The target is a signal recognition particle sequence from Hyphomicrobiales, possibly a single domain.

Target sequence: MNKLVMIGMTFLLLGANAQAQDFEMMQLAQNLGDVLASEEPCGLTYDQDAIAAFIADKVPADDMGFNSDLSTMTMGASYMFANMSGSQKTAHCAQTERVAKSYGFIQ

Starting nanobody, numbered sequentially along the chain: QVQLQESGGGLVQAGGSLRLSCAASGSFSVILLMDWDRQAPGKQRELVATITDDGDTKYADSVKGRFTISRDNAKNTVYLQMNSLKPEDTAVYYCNALVVSLGMSYGLYWGQGTQVTVSS

In silico complex, binder last:
């Protein structure tokens, strides 16, 4: 048995549970960051209380890093939007509206 | 695919210094931001320092004035110079990077971590 596999299995099992939660929260930060960064450039207007409720529902109260991760992902989303063509922006904004409705940010 | 590799951790006496390095490798278009985070046993992950691709930096209040983040874009490497180390700086230090892929997607990538232990 290769030593990396043994070390990986032990730390990955413990780290995999933590890494799976970290990955899920990072994916949430990325998805939410994209939706939030797209509000203004897509001409959308979100319900601020609904955003707060979404955070309260999805993000554990003791996750002190989530806001930093969200800010970072918003930077990535803004970069990608700025580099889209007009047709890509149109498609992106159409999908963003669907997702924002699903999150409850707009009716 | 992006890989981050930390190095430079170890055991040091209080008041001492360490320099951490994190080298990024793989295929990517641009690295927008690189961070150092740390996690002590039983504590939440804490952002320590941030550097953007154009050199803007930010620091946690707990390390401001003692730690300096810097970046060598030619080597895709970020450094953390840690001076005046205290026992409360003991943690696993993680490098992470916000990376734009060649396929026009983006993501946050993490290294495996390097242990820093500061003894009294």
């Amino acid at each position: 048995m290769n030593k990396l596999v043994m070390i990986g299995m032990t730390f990955l099992l413990l780290g995999a549970n933590a890494q799976a939660q970290d990955f899920e929260m990072m994916q949430l930060a990325q998805n939410l960051g994209d939706v939030l960064a797209s509000e203004e450039p897509c001409g959308l207007t979100y319900d601020q209380d609904a955003i707060a409720a979404f955070i309260a529902d999805k993000v554990p109260a003791d996750d002190m890093g989530f806001n930093s991760d969200l800010s970072t992902m918003t930077m990535g989303a803004s970069y990608m939007f700025a580099n889209m063509s007009g047709s890509q922006k149109t498609a992106h904004c159409a999908q963003t509206e669907r997702v924002a409705k699903s999150y409850g940010f707009i009716q | 695919q992006v890989q981050l590799q930390e190095s430079g951790g170890g055991l040091v006496q209080a008041g001492g210094s360490l320099r951490l390095s994190c080298a990024a490798s793989g295929s990517f278009s641009v690295i927008l931001l690189m961070d150092w985070d740390r996690q002590a046993p039983g504590k939440q992950r804490e952002l320590v320092a941030t550097i953007t691709d154009d050199g803007d930096t930010k620091y946690a209040d707990s390390v401001k004035g003692r730690f300096t983040i810097s970046r060598d874009n030619a080597k895709n490497t970020v450094y953390l110079q840690m001076n005046s180390l205290k026992p409360e700086d003991t943690a696993v230090y993680y490098c992470n990077a916000l990376v734009v892929s060649l396929g026009m997607s983006y993501g946050l990538y993490w290294g495996q971590g390097t242990q820093v232990t500061v003894s009294s």

Every structure and binding outcome here is a computed prediction, not an experimental measurement.

## Mutant 1: L98G/Y106W

Both mutations fall in the binder's CDR3. Leu98 rests against the target's Thr72 and Met75, while Tyr106 lies across Gln30, Met73, Gly76, Ala77 and Met80 and makes a backbone hydrogen bond to Gln30.

The takeaway for L98G/Y106W is that predicted binding deteriorates relative to the baseline, the best design so far, which remains the starting sequence. The mutant cannot be placed reliably on the target. Glycine removes a hydrophobic side chain and tryptophan needs extra room, so either could be responsible.

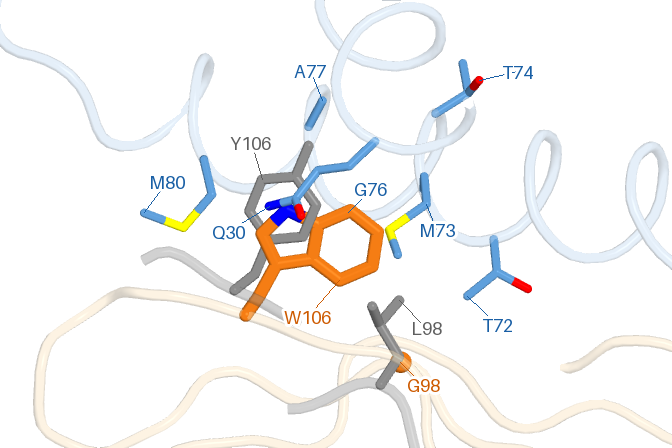
L98G/Y106W near target residues including Gln30, Thr72, Met73 and Met80, with old side chains in gray, new ones in orange and target residues in blue. Here and below, any dashes link polar atoms that lie close in one sampled model; a bond that most other predictions lack is treated as absent in the text.

## Mutant 2: L32F/L98Y

Two binder leucines become aromatic: Leu32 in CDR1, which touches the target's Tyr79, and Leu98, which touches Thr72 and Met75.

L32F/L98Y renders the binder less potent in the prediction, and the baseline is kept. No dependable binding mode emerges. A rigid ring may fit poorly where a branched leucine sat, though the pair does not reveal at which position.

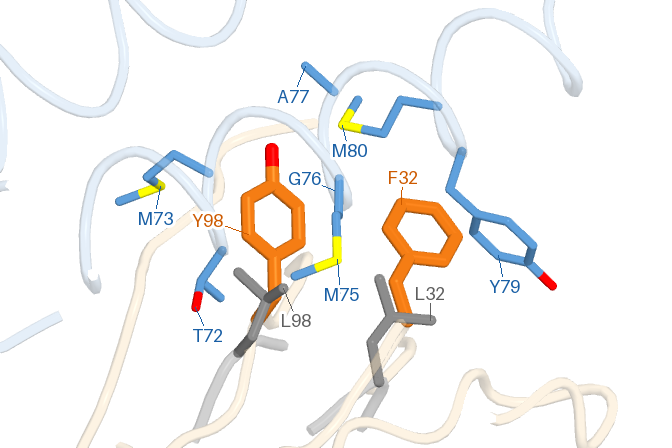
L32F/L98Y with the target's Thr72, Met75, Gly76 and Tyr79.

## Mutant 3: L98P

Here Leu98 changes alone, with proline replacing the side chain that meets the target's Thr72 and Met75.

If L98P is introduced, binding is expected to weaken sharply, so leucine stays. The complex becomes too uncertain for contacts to be assigned. Proline has less reach and lacks a backbone NH, so it may both give up hydrophobic contact and distort the base of CDR3.

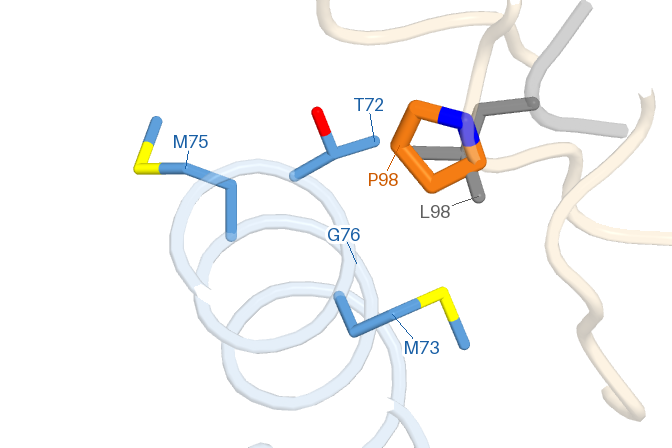
L98P beside the target's Thr72, Met73, Met75 and Gly76.

## Mutant 4: L32R

The binder's Leu32, which leans on the target's Tyr79, becomes a long, positively charged arginine.

By prediction, L32R makes the nanobody bind worse, and it is set aside. Its position on the target is unresolved. Arginine can stack on aromatic rings, but this spot appears to suit a more compact, nonpolar side chain.

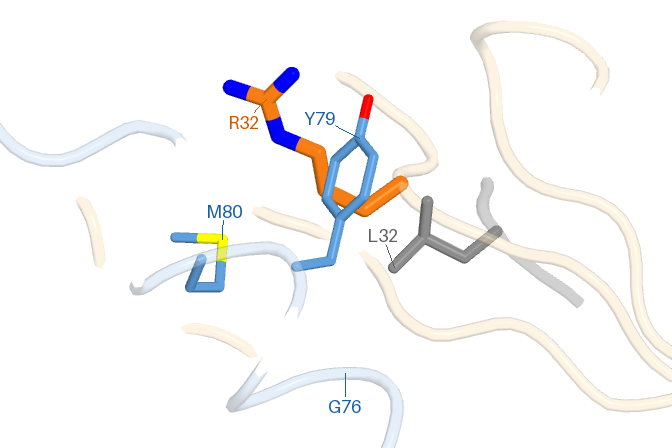
L32R near the target's Gly76, Tyr79 and Met80.

## Mutant 5: K58D

This mutation reverses the charge of the binder's Lys58, a CDR2 residue with no consistent target contact.

For K58D, computed affinity stays about level, and the baseline keeps its lysine. Asp58 does not engage the target either, which probably explains why the sign of the charge matters so little.

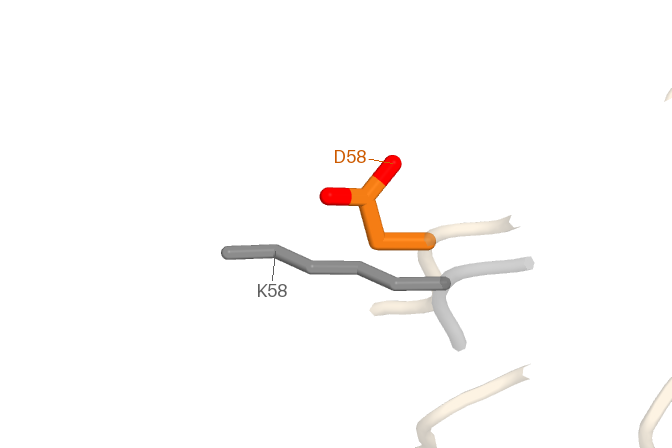
K58D, with no target residue near enough to be drawn.

## Mutant 6: L33K

Leu33, in the binder's CDR1, touches the target's Met75 and is replaced by lysine.

The takeaway for L33K is that predicted binding improves, and this mutant becomes the baseline. Lys33 keeps the Met75 contact, and it also lies against Thr72 and hydrogen bonds to it. Elsewhere, binder Leu98 gains contact with Gly76, while binder Met104 loses Met80. Lysine probably works because its hydrocarbon stem can stand in for leucine while its amino group reaches a polar partner.

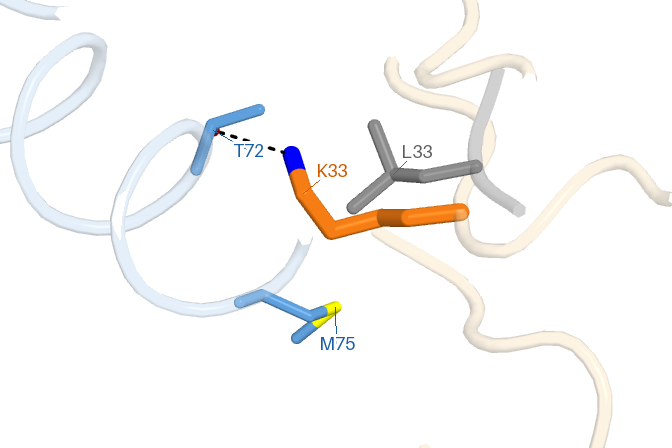
L33K with the target's Thr72 and Met75.

## Mutant 7: Y106S

Serine replaces the binder's Tyr106, which spans the target's Gln30, Met73, Gly76, Ala77 and Met80.

Y106S renders the binder far less potent in the model and is not kept. No trustworthy complex is found. Serine retains a hydroxyl and could still make the backbone hydrogen bond to Gln30, so the missing ring is the likely cause. Small residues such as Gly76 and Ala77 leave a shallow surface on a helix that an aromatic ring can cover well.

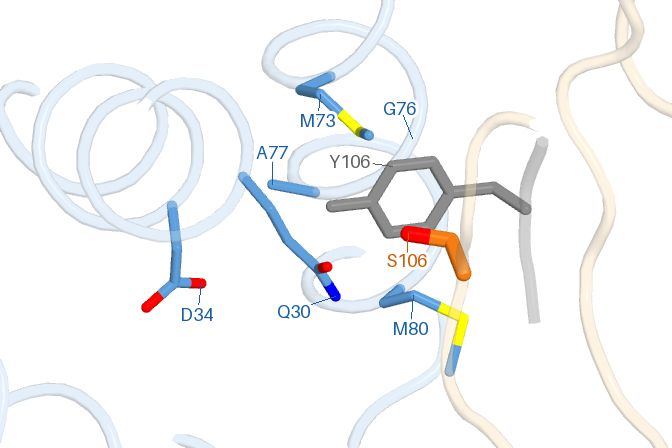
Y106S among the target's Gln30, Met73, Gly76, Ala77 and Met80.

## Mutant 8: V30L/K33P

Both mutations lie in CDR1. The binder's Val30 touches the target's Tyr79, and Lys33 contacts Met75 and hydrogen bonds to Thr72.

If V30L/K33P is introduced, binding is predicted to weaken, so the baseline stands. The mutant has no well-defined placement. Proline cannot supply lysine's hydrogen bond and restricts the backbone, making it the likelier cause, although the effect of Leu30 is not separated.

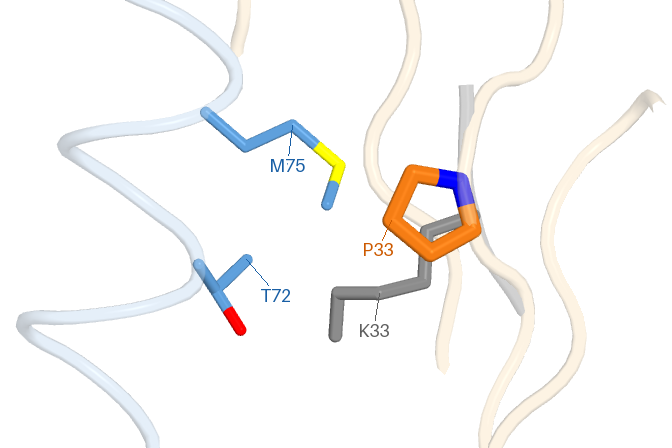
K33P near the target's Thr72 and Met75, with the mutant laid onto the earlier design's pose.

## Mutant 9: V30K/V100W

The binder's Val30 in CDR1 and Val100 in CDR3 both touch the target's Tyr79. They become lysine and tryptophan, respectively.

In the prediction, V30K/V100W makes the nanobody bind better, and both mutations join L33K in the baseline. Trp100 covers Tyr79, Met80 and Asn83, whereas Lys30 only grazes Tyr79. The binder also shifts: its Met104 picks up Asn83 and its Leu108 picks up Thr72, while Tyr106 loses Met73 and all contact with Gln30, including the hydrogen bond. The broad indole ring is a plausible source of the gain, but neither mutation is tested alone.

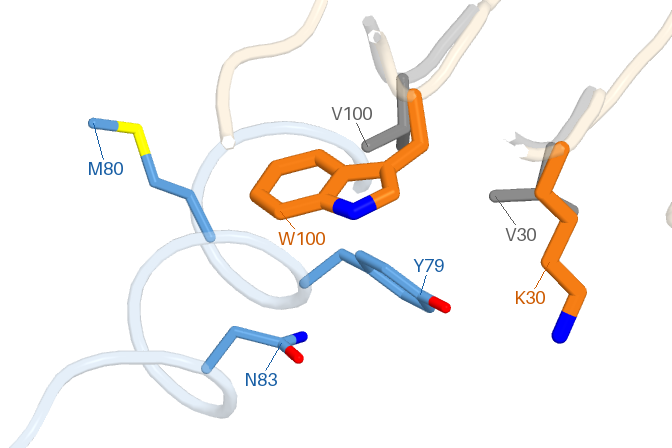
V30K/V100W with the target's Tyr79, Met80 and Asn83, showing the old binder laid onto the new pose.

## Mutant 10: Y106E

The binder's Tyr106, which now rests on the target's Gly76, Ala77 and Met80, becomes glutamate.

For Y106E, predicted affinity falls steeply relative to the baseline, and tyrosine is retained. The model settles on no credible arrangement. As with serine, the ring is gone, and a carboxylate would also be costly to bury against this largely nonpolar patch.

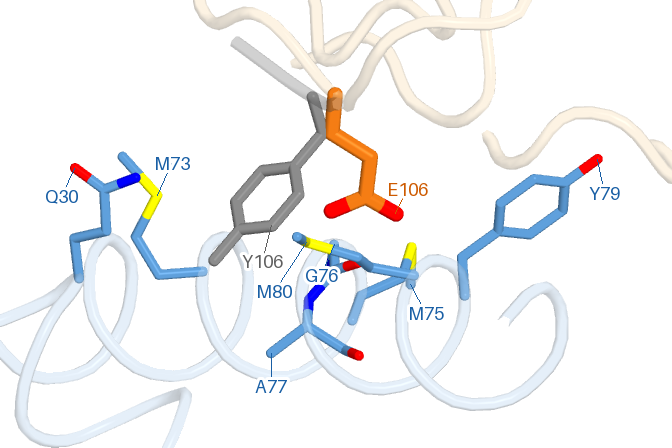
Y106E near the target's Gly76, Ala77 and Met80, with the mutant laid onto the earlier design's pose.

## Mutant 11: K33P/L108I

Proline replaces the binder's Lys33, the partner of Thr72 and Met75. Isoleucine replaces Leu108 in CDR3, which touches the target's Met26, Thr72 and Met73.

The takeaway for K33P/L108I is that modelled binding deteriorates greatly, and neither mutation is kept. No reliable contacts can be read. Both mutants containing Pro33 fare poorly, which casts suspicion on it, but isoleucine's different branching could also contribute.

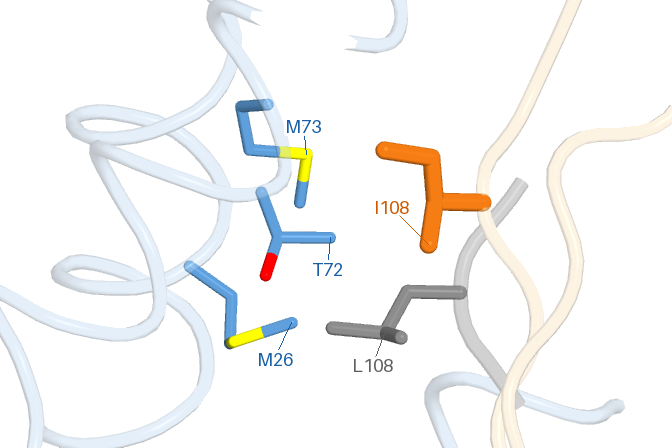
L108I beside the target's Met26, Thr72 and Met73.

## Mutant 12: G107A

This mutation adds a methyl group at the binder's Gly107, a CDR3 residue without lasting target contact.

G107A renders the binder neither more nor less potent by prediction, and the baseline is unchanged. The binder's position shifts, yet Ala107 also stays clear of the target. The loop apparently has room for a small side chain here.

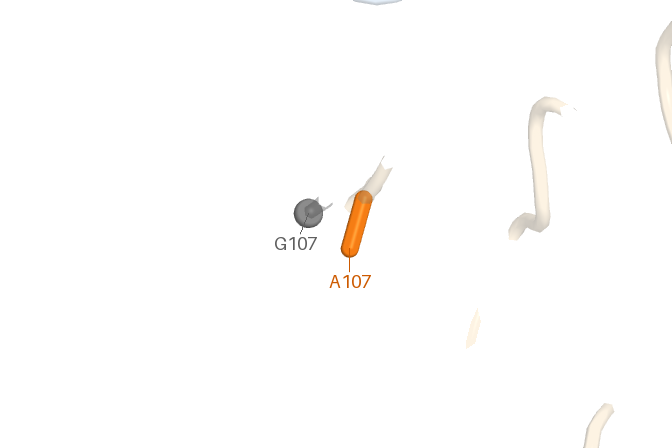
G107A, with no target residue within drawing range.

## Mutant 13: Y106G/L108D

The binder's Tyr106, over the target's Gly76, Ala77 and Met80, becomes glycine. Leu108, against Met26, Thr72 and Met73, becomes aspartate.

If Y106G/L108D is introduced, binding is expected to weaken severely, so it is dropped. The docking is indeterminate. Losing the ring could suffice, judging from the serine and glutamate mutants. A charge between methionines may add to the cost, but that is not isolated.

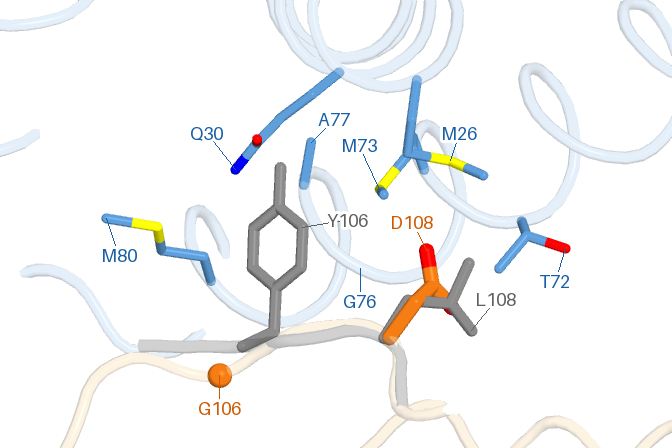
Y106G/L108D near the target's Met26, Thr72, Met73, Gly76 and Met80, with the mutant laid onto the earlier design's pose.

## Mutant 14: K33H

Histidine replaces the binder's Lys33, which lies along the target's Thr72 and Met75 and hydrogen bonds to Thr72.

By prediction, K33H makes the nanobody bind much worse, and lysine stays. His33 still touches Met75 but loses Thr72 entirely. The binder shifts, and its Leu108 also leaves Thr72. Polarity alone is apparently not enough: the shorter, stiffer histidine seems to offer neither lysine's reach nor the aliphatic surface that lysine and leucine share.

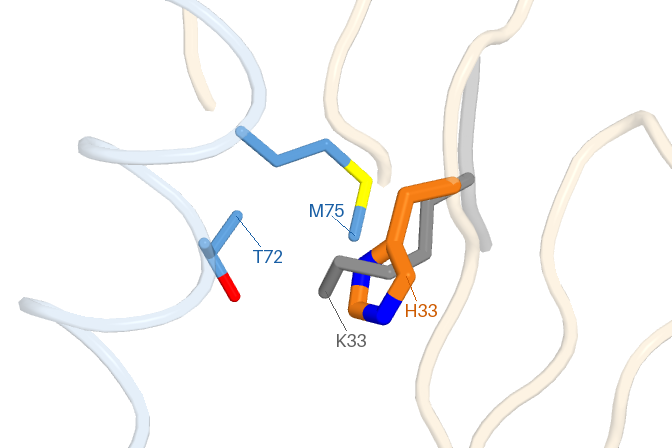
K33H with the target's Thr72 and Met75.

## Mutant 15: G103S

The binder's Gly103, in CDR3, has no persistent contact with the target and becomes serine.

For G103S, computed affinity rises, and the mutation is added to the baseline. The binder shifts on the target, but Ser103 makes no consistent contact, so the contacts do not explain the gain. Serine might restrain the loop that carries Trp100 and Tyr106, though this is conjecture.

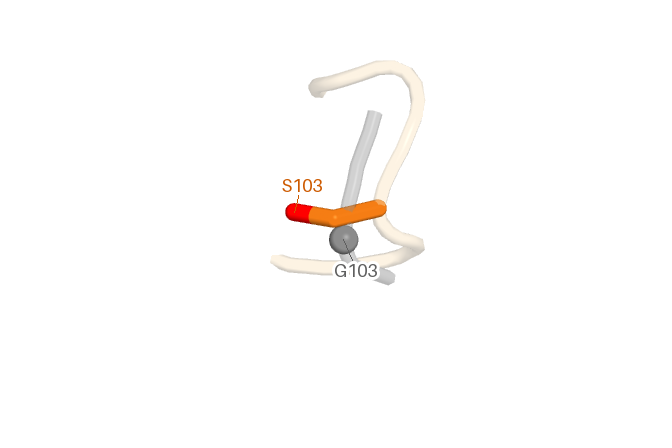
G103S, with no target residue close enough to appear.

## Mutant 16: L98F

The binder's Leu98, now nestled against the target's Thr72, Met75 and Gly76, becomes phenylalanine.

The takeaway for L98F is that predicted binding deteriorates markedly, so leucine is kept. No convincing complex is obtained. Since phenylalanine is also hydrophobic, the trouble is probably size and shape. Together with the proline result, this suggests a snug site matched to leucine.

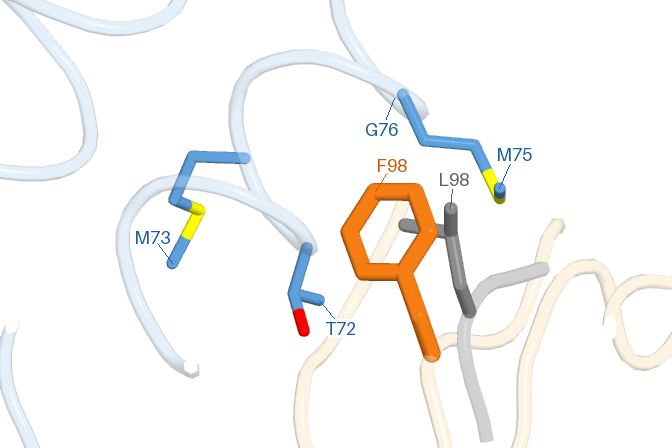
L98F beside the target's Thr72, Met73, Met75 and Gly76.

## Mutant 17: L98W/L108R

Tryptophan replaces the binder's Leu98, which meets the target's Thr72, Met75 and Gly76. Arginine replaces Leu108, which meets Met26, Thr72 and Met73.

L98W/L108R renders the binder much less potent in the model, leaving the baseline in place. Its binding mode is undetermined. Tryptophan is bulkier still than the poorly tolerated phenylalanine, and arginine brings charge to a mostly nonpolar patch, so either or both may be to blame.

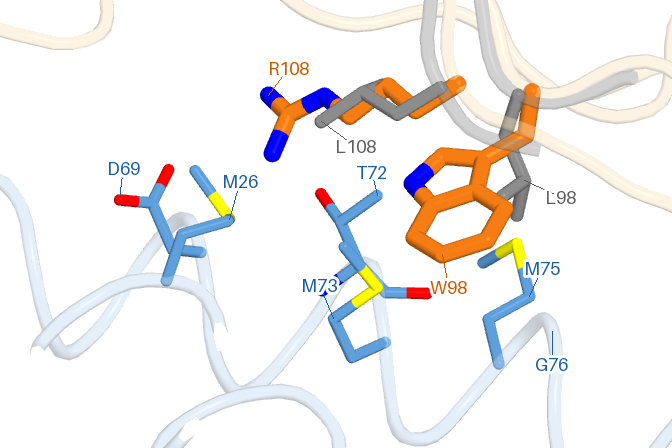
L98W/L108R near the target's Met26, Thr72, Met73, Met75 and Gly76, with the mutant laid onto the earlier design's pose.

## Mutant 18: L32Y/W100Y

Tyrosine replaces both the binder's Leu32, which touches the target's Tyr79, and Trp100, which covers Tyr79, Met80 and Asn83.

If L32Y/W100Y is introduced, binding is predicted to weaken substantially, and the baseline stands. The nanobody cannot be positioned with any certainty. Tyr32 may crowd the site, as other large replacements there might, and Tyr100 offers less surface than tryptophan. Their effects cannot be separated.

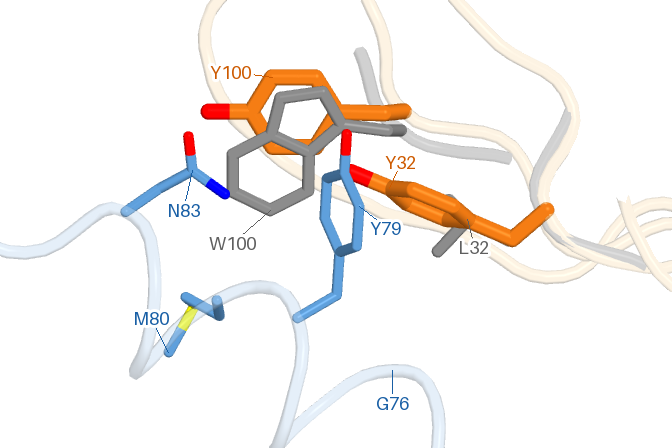
L32Y/W100Y with the target's Gly76, Tyr79, Met80 and Asn83.

## What the target wants from a binder

The best design overall is mutant 15, carrying V30K/L33K/V100W/G103S. It is predicted to bind far better than the starting nanobody, although its modelled interface is only moderately certain.

Final sequence: QVQLQESGGGLVQAGGSLRLSCAASGSFSKILKMDWDRQAPGKQRELVATITDDGDTKYADSVKGRFTISRDNAKNTVYLQMNSLKPEDTAVYYCNALVWSLSMSYGLYWGQGTQVTVSS

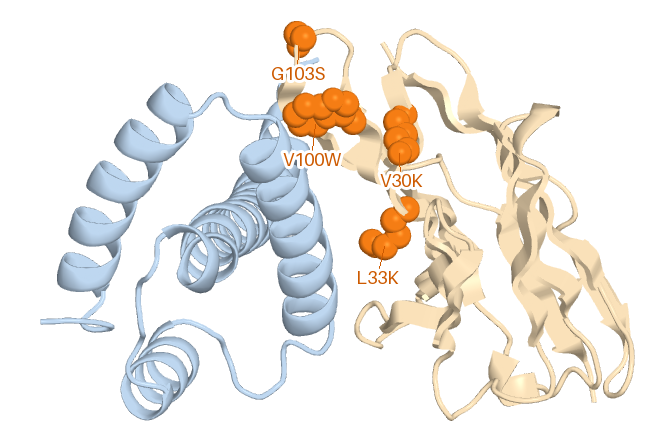
The whole final complex, with the target in pale blue, the binder in pale orange and side chains that differ from the start as orange spheres.

The predictions favor closely fitted, mostly nonpolar contact along the target's helical surface from Thr72 to Asn83. On the binder, they favor leucine at 98 against Thr72, Met75 and Gly76, and tyrosine's ring at 106 over Gly76, Ala77 and Met80. At 33 they favor lysine, whose flexible chain covers Met75 and reaches Thr72 with a hydrogen bond. Leucine at 32 suits Tyr79.

Tryptophan at 100, over Tyr79, Met80 and Asn83, is favored in company with Lys30. Leu108 fits against Met26, Thr72 and Met73, though it is never varied alone. Ser103 helps without an evident contact, while the changes tried at 58 and 107 matter little. The binder's framework adds contacts that no mutant tests: Arg45 forms a salt bridge with Asp69, Gln44 touches Met64, and Leu47 touches Ser68.

The predictions argue against proline or an aromatic ring at 98, a small or acidic residue at 106, arginine at 32, and histidine or probably proline at 33. Added bulk is best kept away from the leucines at 32 and 98, and appears most promising at 100, where a larger side chain can reach more of the helix.